# Changing a nanobody's interface with a PemK/MazF toxin

Our target is a type II toxin-antitoxin system PemK/MazF family toxin: MASNPCTPNVAPRRGEIWTAYLEPGAKQRHWVLIVSLDARNLSGHAFTVLAVPFASRIAEAPSTLVLPPGETGLPGVSCLRGHFIMTLPKSQLIERTPRSLSASRMREVSAAIRRSFDPEAP

Our starting nanobody, numbered sequentially along its chain: QVQLQESGGGLVQAGGSLRLSCAASGTIFSELSMGWYRQAPGKERELVAGITSDGTTNYADSVKSRFTISRDNAKNTVYLQMNSLKPEDTAVYYCAAQDSYDLPRLYWGQGTQVTVSS

Here is the predicted structure of the unmutated complex.
């Protein structure tokens, strides 16, 4: 059984890559990036995180970040699309993977997400 | 339904070599990215080596230069050549296949044990 991410020893943190079910009752695991602030991630009163699932189909767009094979712990290319950001119950997180994105990558992620909804983004 | 079958695991002395194979069925193999993962007891499953559908490889730092991943699309098979094995390479090794979707699926084999004795 996957561990409960709300326990003190397995709380999710921003930049971590986790496996998760994206819908209740789903059977397929997906790799997701935790993008919510740690104030939410670590709070016992917040039951959700913000996460972005990785795609493996490349799309070139200002709101998209393409990561080289292996960087996310997946064997192929990982494509993060900012408009795929979702609210995800912490109870649907299954397992933390050994990979996290660097601080510089997380700045690129934030920029990509902003570009998916903000016409003023640079 | 994608099915993956690993073979080639076993017991080997430190400094030795093994070649793992993973045969895939139930899909168009040439379109998949393939990977080898390993999991030692009490540890997280980690990507050891990956190869994209077009043949681009990647490796974990701990195995770089010692392990080589390759694929034979005619045989629907991915290989992991493991040289200069160390006791810390002891783990169950899993073959994995990643399809190419906006929300990709990851398929797993049953695993093959590799034990490196000192």
């Amino acid at each position: 059984m996957a561990s409960n991410p709300c326990t003190p020893n397995v709380a999710p943190r921003r930049g971590e890559i986790w496996t998760a079910y994206l819908e209740p009752g789903a059977k397929q695991r997906h790799w997701v990036l935790i993008v919510s602030l740690d104030a939410r991630n670590l709070s016992g009163h917040a039951f959700t995180v913000l996460a972005v699932p990785f795609a493996s189909r490349i799309a070139e767009a200002p709101s998209t970040l393409v990561l080289p094979p292996g960087e996310t712990g997946l064997p192929g290319v990982s494509c993060l699309r900012g408009h795929f950001i979702m609210t995800l119950p912490k109870s649907q997180l299954i397992e933390r993977t050994p990979r996290s994105l660097s601080a510089s990558r997380m700045r690129e992620v934030s920029a990509a997400i902003r570009r998916s909804f903000d016409p003023e983004a640079p | 339904q994608v099915q993956l079958q690993e073979s080639g695991g076993g017991l080997v002395q430190a400094g030795g070599s093994l070649r793992l194979s993973c045969a895939a069925s139930g899909t168009i193999f040439s379109e998949l990215s393939m990977g080898w993962y390993r999991q030692a007891p009490g540890k997280e499953r980690e990507l050891v080596a990956g190869i994209t559908s077009d043949g681009t490889t990647n490796y974990a730092d701990s195995v770089k230069s010692r392990f080589t991943i390759s694929r034979d699309n005619a045989k629907n098979t991915v290989y992991l050549q493991m040289n200069s094995l160390k006791p810390e390479d002891t783990a169950v090794y899993y073959c994995a296949a990643q399809d190419s979707y906006d929300l990709p699926r990851l398929y797993w084999g049953q695993g093959t044990q590799v034990t490196v004795s000192s």

All the structures and binding outcomes we discuss come from computation, and none is measured.

## Around the target's Pro75 loop

We begin with Q98Y. The binder's Gln98, in CDR3, rests against the target's Pro75 and hydrogen-bonds to the backbone of Gly76. This change is predicted to impair binding severely. The variant cannot be placed reliably on the target, perhaps because a rigid aromatic ring is too bulky here. The starting design remains the current lead.

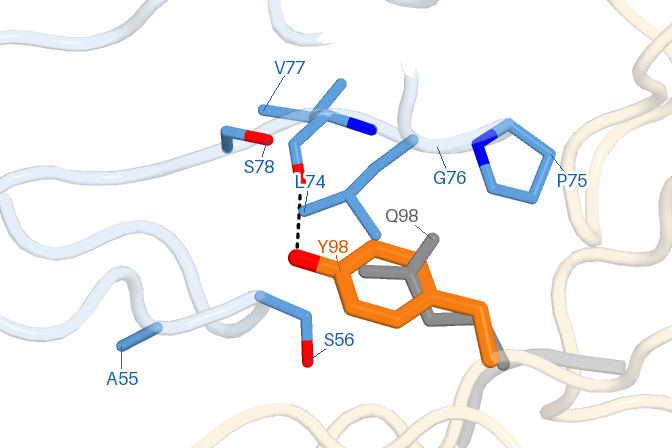
Q98Y, with the old side chain gray, the new one orange, and target residues including Pro75 and Gly76 blue. Here and below, any dashes link polar atoms that lie close in one sampled model; a bond that most other predictions lack is treated as absent in the text.

Next comes S33H/G50D/S100D/P104S. Ser33 and, faintly, Gly50 meet the target's Pro75, while Ser100 grazes its Ser56 and Arg57. Pro104 lies against target Ala55 and Ser56, with a backbone hydrogen bond to His30. Predicted binding is greatly impaired, and no dependable complex emerges. Crowding near Pro75 is plausible, but we cannot single out one change.

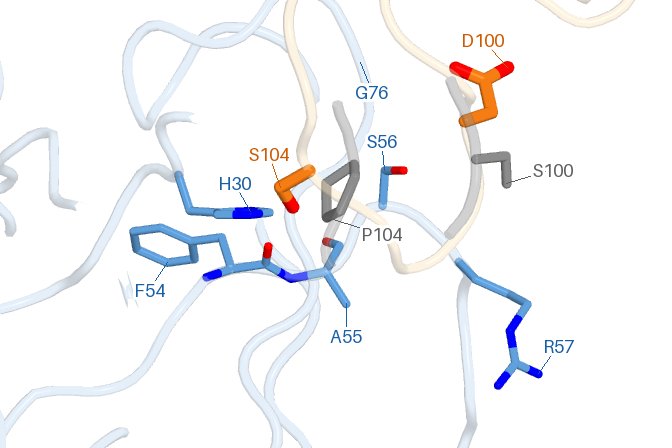
P104S and S100D overlaid on the earlier pose, near target His30, Ser56 and Arg57.

Now take G50Y/D102N/L103I/L106A. Gly50 borders the target's Pro75, and Asp102 forms salt bridges with its Arg57 and Arg81. Leu103 contacts target Leu22 and Pro53, and Leu106 target Trp31 and Leu74. The set is predicted to impair binding heavily, leaving the binder's position uncertain. Lost charge, reduced hydrophobic contact and added bulk could each contribute.

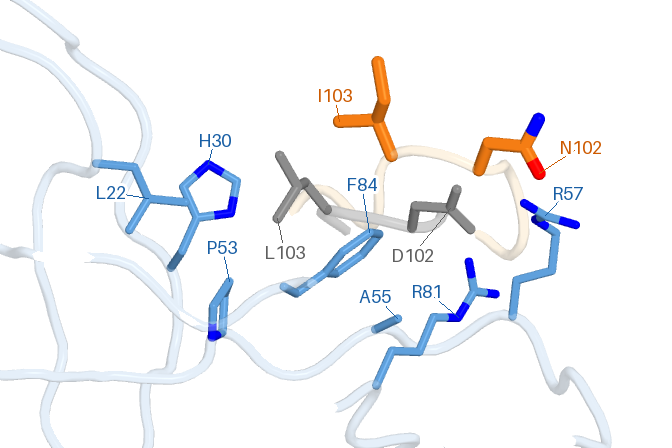
D102N and L103I overlaid on the earlier pose, with target Pro53, Arg57 and Arg81.

What about G35Y alone? Gly35, in CDR1, just brushes the target's Pro75. Tyrosine is predicted to impair binding sharply, and gives no trustworthy arrangement. Glycine may be useful here because it leaves room for the target's loop.

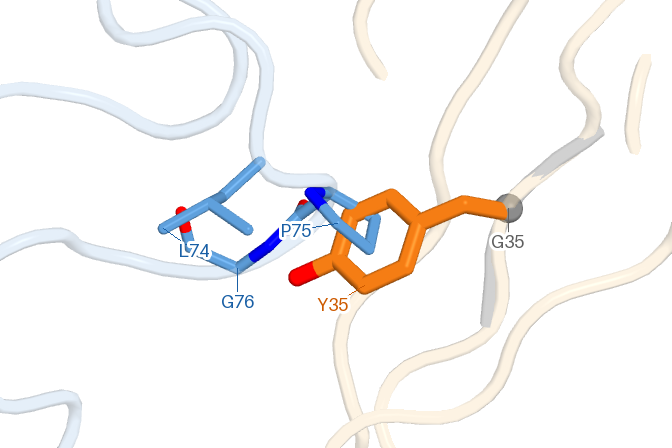
G35Y overlaid on the earlier pose, beside target Leu74, Pro75 and Gly76.

G35T/Y101F/D102E changes that same glycine, the salt-bridging Asp102, and Tyr101, whose backbone pairs with that of target Ser56. The prediction is a large impairment, with no settled complex. Two of these changes are conservative, so we might suspect threonine, although glutamate's extra length could also misplace the charge.

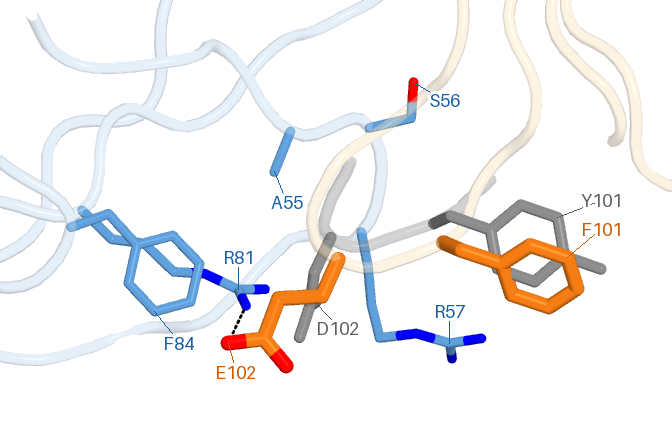
D102E and Y101F near target Ser56, Arg57 and Arg81.

In S33E/M34E/G50E/L106I, the first three original residues all lie by the target's Pro75, while Leu106 meets its Trp31 and Leu74. This variant is predicted to impair binding badly, and its placement is unresolved. Clustering acids beside a nonpolar proline is probably costly, and position 34 normally points into a nanobody's core.

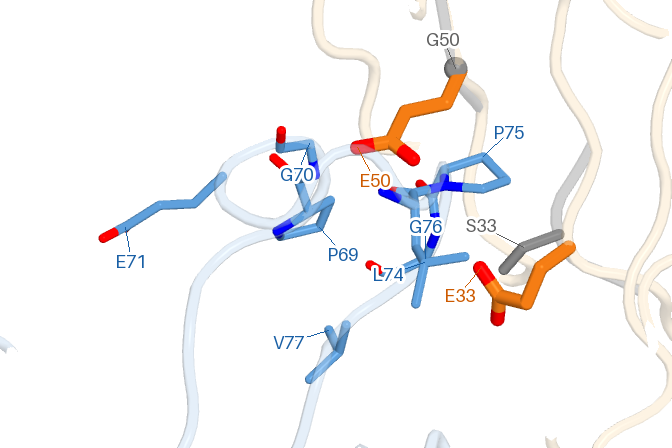
S33E and G50E overlaid on the earlier pose, around target Pro69 and Pro75.

## CDR3 along the target's Ser56 and Arg57

Still working from the starting design, we try S100H. Ser100 makes only glancing contact with the target's Ser56 and Arg57. Histidine is predicted to improve binding, and this variant becomes the current lead. His100 hydrogen-bonds to the Ser56 backbone and lies against Arg57, so its longer, polar side chain appears to reach a surface that serine leaves mostly unused.

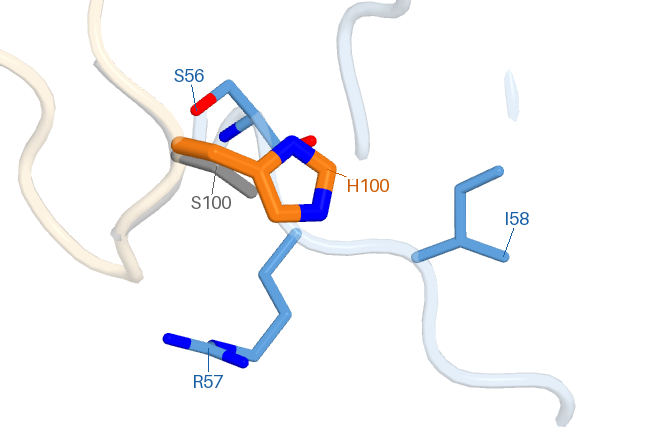
S100H beside target Ser56, Arg57 and Ile58.

Onto that we add S53V/Y101E/L103G/P104A. The binder's Ser53 has no lasting target contact, and Tyr101 pairs its backbone with target Ser56 and Arg57. Leu103 meets target Leu22 and Pro53, and Pro104 target His30, Ala55 and Ser56. Together the changes are predicted to improve binding, so all four enter the current lead.

Glu101 keeps the backbone pairing, Gly103 makes only light contacts, and Val53 stays uninvolved. Ala104 gains backbone hydrogen bonds with target Trp31 and Phe54. Elsewhere, the binder's Gln98 gains contacts while His100 loses its own. Replacing proline frees a backbone NH, a plausible source of the benefit, though this variant does not isolate it.

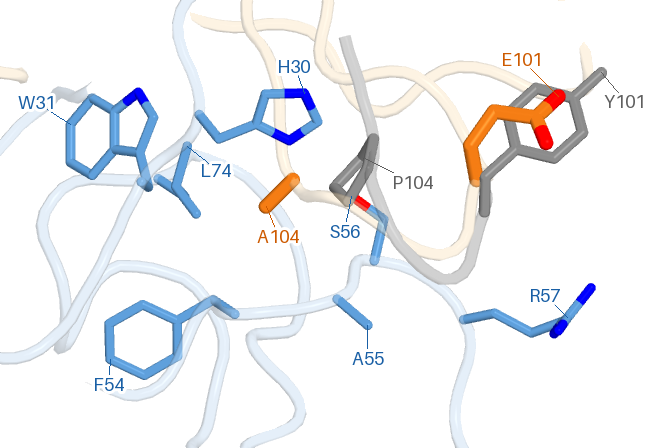
P104A and Y101E with target Trp31, Phe54, Ser56 and Arg57.

Next is Q98L/G103L/L106F. Gln98 now hydrogen-bonds to target Ser56, Gly76 and Val77, Gly103 skims the target around Ala55, and Leu106 touches its Trp31 and Leu74. Binding is predicted to improve, making this the current lead.

Leu98 sits against target Ser56, Leu74 and Pro75, and the restored Leu103 against target Pro53 and Phe84. Phe106 covers the target's Arg29, Trp31 and Leu74, while its backbone bonds to Gln28 and Arg29. The binder's His100 regains its contacts, though Ala104 loses its bond to target Trp31. Better hydrophobic coverage seems to outweigh the lost hydrogen bonds.

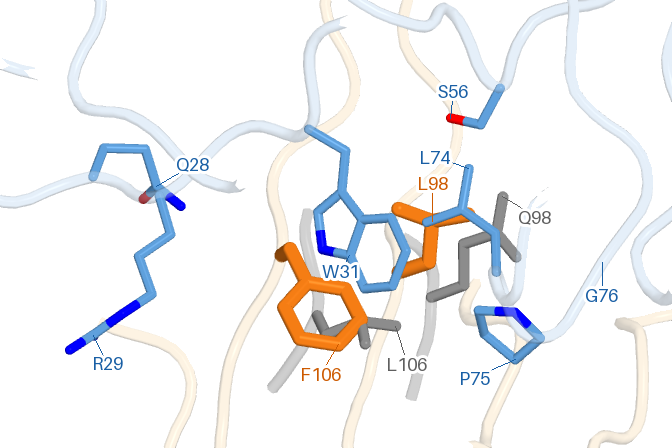
Q98L and L106F among target Arg29, Trp31, Leu74 and Pro75.

Consider E101R. Besides its backbone bonds to target Ser56 and Arg57, Glu101 now forms a salt bridge with that arginine. Reversing the charge is predicted to impair binding drastically. There is no reliable structure to inspect, but repulsion from Arg57 is a natural explanation.

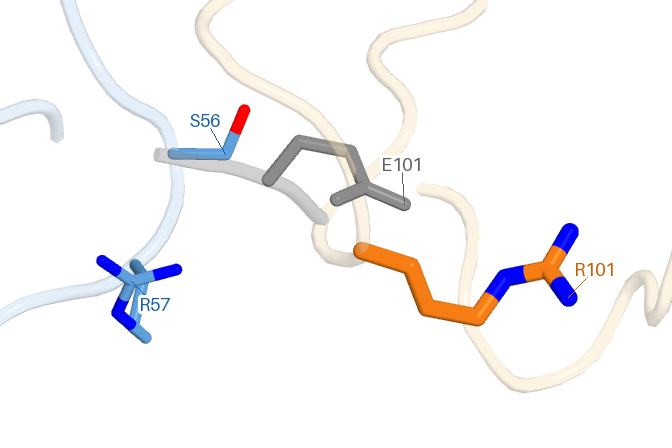
E101R next to target Ser56 and Arg57.

With L98Q/L103G/R105K, we change Leu98, on the target's Leu74 and Pro75, Leu103, on its Pro53 and Phe84, and Arg105, on its Gln28. A large impairment of binding is predicted. Gln98 recovers its hydrogen bonds and Lys105 touches target Gln28 and His30, but Gly103 offers only a backbone bond, and the binder's His100 disengages. This suggests that one or both leucines matter, although lysine may share the blame.

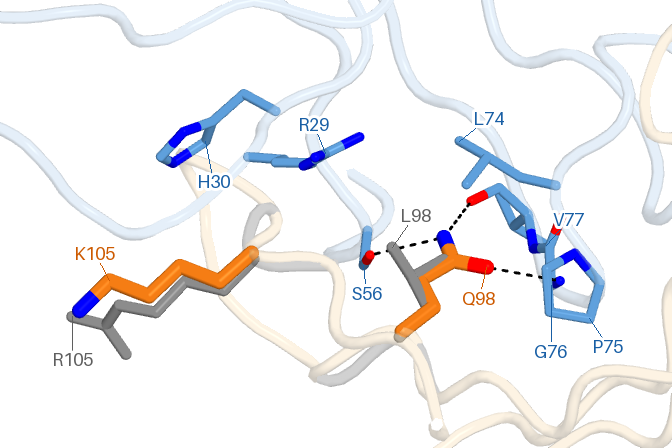
L98Q and R105K with target His30, Ser56, Pro75 and Gly76.

## The CDR1 and CDR2 face and its CDR3 partners

We turn to G35N/T52K/N58D/D102Y. Gly35 and Thr52 lightly touch the target's Pro75, Asn58 bonds to that proline's backbone and contacts target Pro69, and Asp102 bridges target Arg57 and Arg81. These changes are predicted to impair binding severely, with no convincing complex. Tyrosine cannot keep the salt bridges, and the other changes may disturb the fit around Pro75.

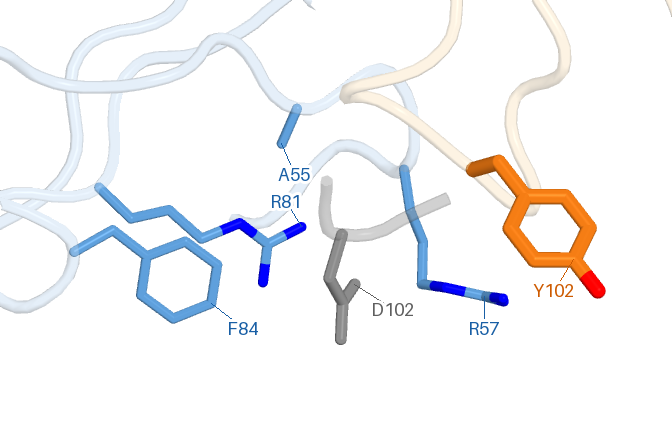
D102Y overlaid on the earlier pose, by target Arg57, Arg81 and Phe84.

G35A/T52N/R105V revisits Gly35 and Thr52 by the target's Pro75, along with Arg105 against its Gln28. Modelled binding is much impaired, and the binder's position is again unclear. Every replacement of Gly35 so far has fared badly, so even a methyl group may be too much, though only tyrosine is tested alone.

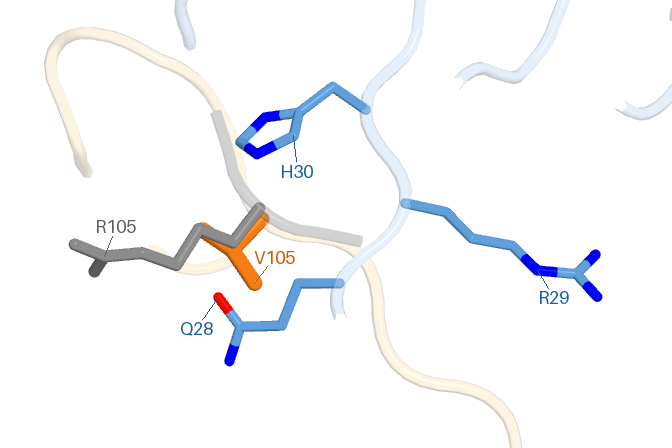
R105V near target Gln28, Arg29 and His30.

## CDR3 from the target's Arg57 to Trp31

Now for H100S/L103P/F106L. His100 engages the target's Ser56 and Arg57, Leu103 its Pro53 and Phe84, and Phe106 its Arg29, Trp31 and Leu74. The combination is predicted to impair binding greatly. Pro103 keeps leucine's partners, but Leu106's side chain retains only Trp31, and Ser100 only a backbone bond to Arg57. The binder's Glu101 also loses its backbone bonds, so the loop seems to loosen at both ends.

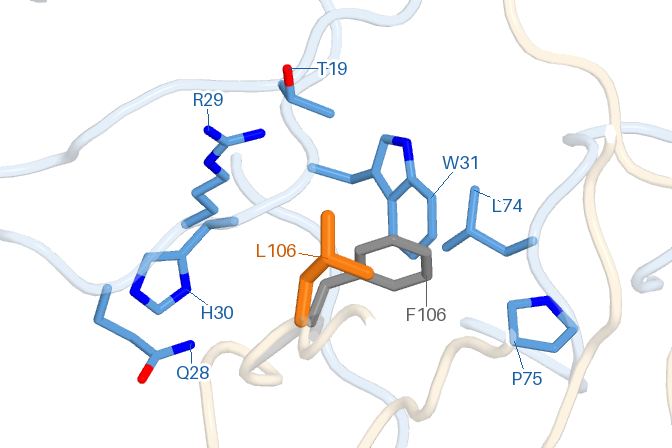
F106L beside target Arg29, Trp31 and Leu74.

G50S/D102N/F106N alters Gly50 beside target Pro75, Asp102 at the target's arginine pair, and that same Phe106. Here the predicted impairment is large. Asn102 hydrogen-bonds to target Arg81 but forms no salt bridges, and Asn106 loses target Leu74. Ser50 presses on Pro75, while the binder's Leu47 and Asn58 let go of it. Any of these losses could matter.

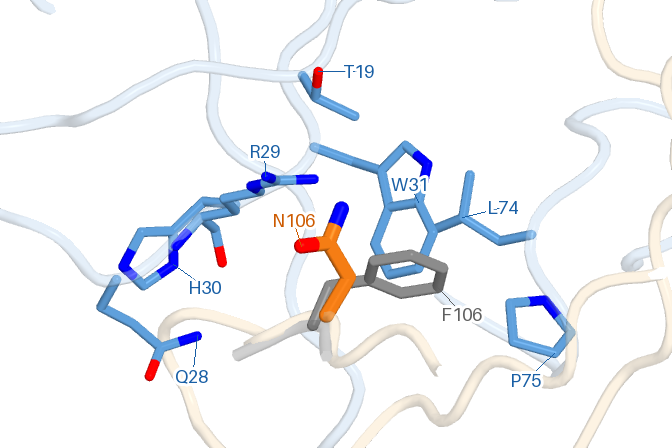
F106N with target Arg29, Trp31 and Leu74.

What happens with E101Y/L103P/A104G? Glu101 holds the target's Ser56 and Arg57, Leu103 meets its Pro53 and Phe84, and Ala104 rests on its Ala55 and Ser56. The variant is predicted to impair binding strongly. Pro103 keeps its neighbours, but Tyr101 hardly reaches Ser56, Gly104 retains only backbone bonds, and the binder's Asp102 loses its bridge to Arg57. A weaker hold around that arginine is a likely cause.

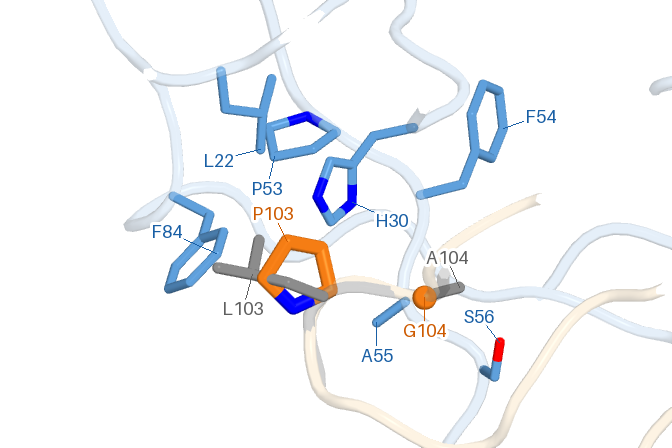
A104G and L103P near target Pro53, Phe54, Ala55 and Phe84.

N58I/D102W/L103S/F106W replaces Asn58, at target Pro69 and Pro75, along with the salt-bridging Asp102 and the hydrophobic contacts of Leu103 and Phe106. Predicted binding is heavily impaired. Without a credible complex we cannot assign the cause, though losing the acid fits the other variants at position 102.

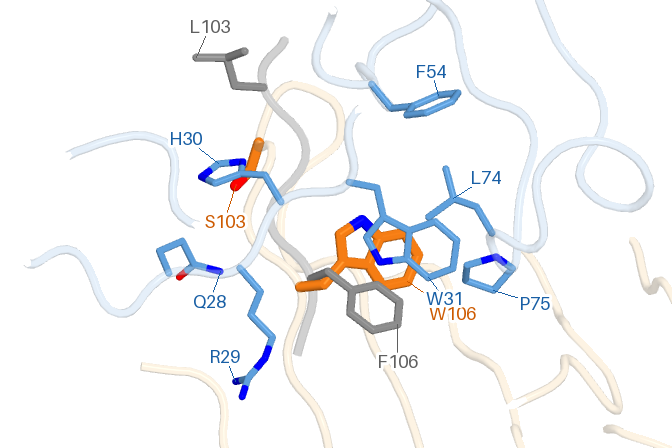
F106W and L103S overlaid on the earlier pose, with target Trp31, Phe54 and Leu74.

Then we have S33A/T52R/H100L/Y107F. Ser33 and Thr52 brush the target's Pro75 and Gly76, His100 bonds to its Ser56 and Arg57, and Tyr107 hydrogen-bonds to its Gln28. These changes are predicted to impair binding sharply, leaving no well-defined arrangement. Leucine and phenylalanine lack the polar groups they replace, and arginine may crowd the Pro75 loop.

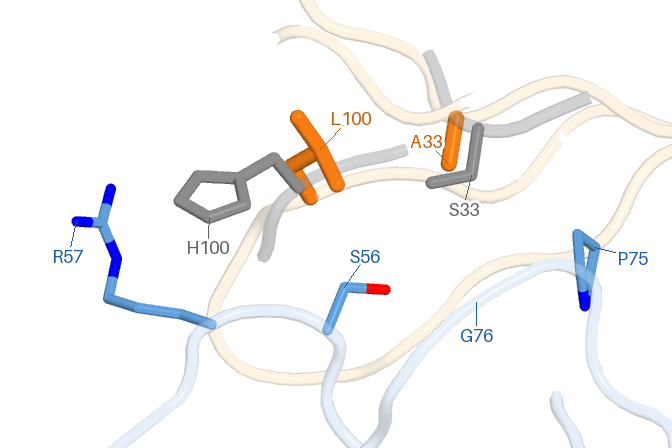
H100L and S33A with target Ser56, Arg57, Pro75 and Gly76.

## The interface as a whole

The best design carries S53V/Q98L/S100H/Y101E/P104A/L106F, which together are predicted to improve binding greatly over the start. Its sequence is: QVQLQESGGGLVQAGGSLRLSCAASGTIFSELSMGWYRQAPGKERELVAGITVDGTTNYADSVKSRFTISRDNAKNTVYLQMNSLKPEDTAVYYCAALDHEDLARFYWGQGTQVTVSS

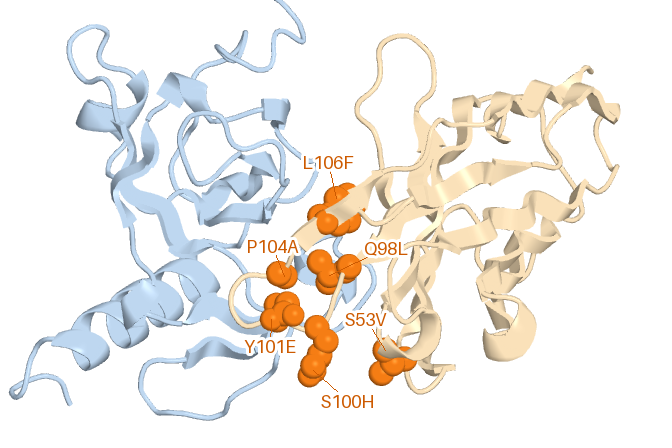
The final complex, with the target pale blue, the binder pale orange and the changed side chains as orange spheres.

So what does this target want? The predictions favor a CDR3 that combines backbone pairing, negative charge and hydrophobic cover. His100 and the acidic Glu101 and Asp102 gather around the target's Arg57, with Asp102 also reaching its Arg81. Ala104 offers a free backbone NH and a small side chain. Leu98, Leu103 and the aromatic Phe106 cover the target's patches around Pro75, Phe84 and Trp31, respectively.

Outside CDR3, the binder's Tyr37, Leu47 and Asn58 hold the target's stretch from Pro69 to Pro75, while Glu44 and Arg45 form salt bridges with target Arg96 and Glu95. The framework positions among these are never varied, and most preferences rest on combined changes.

The predictions argue most directly against tyrosine at binder positions 35 and 98, and against positive charge at 101. More tentatively, they favor keeping aspartate at 102, and glycine at 35 and 50 to leave room for the target's Pro75 loop.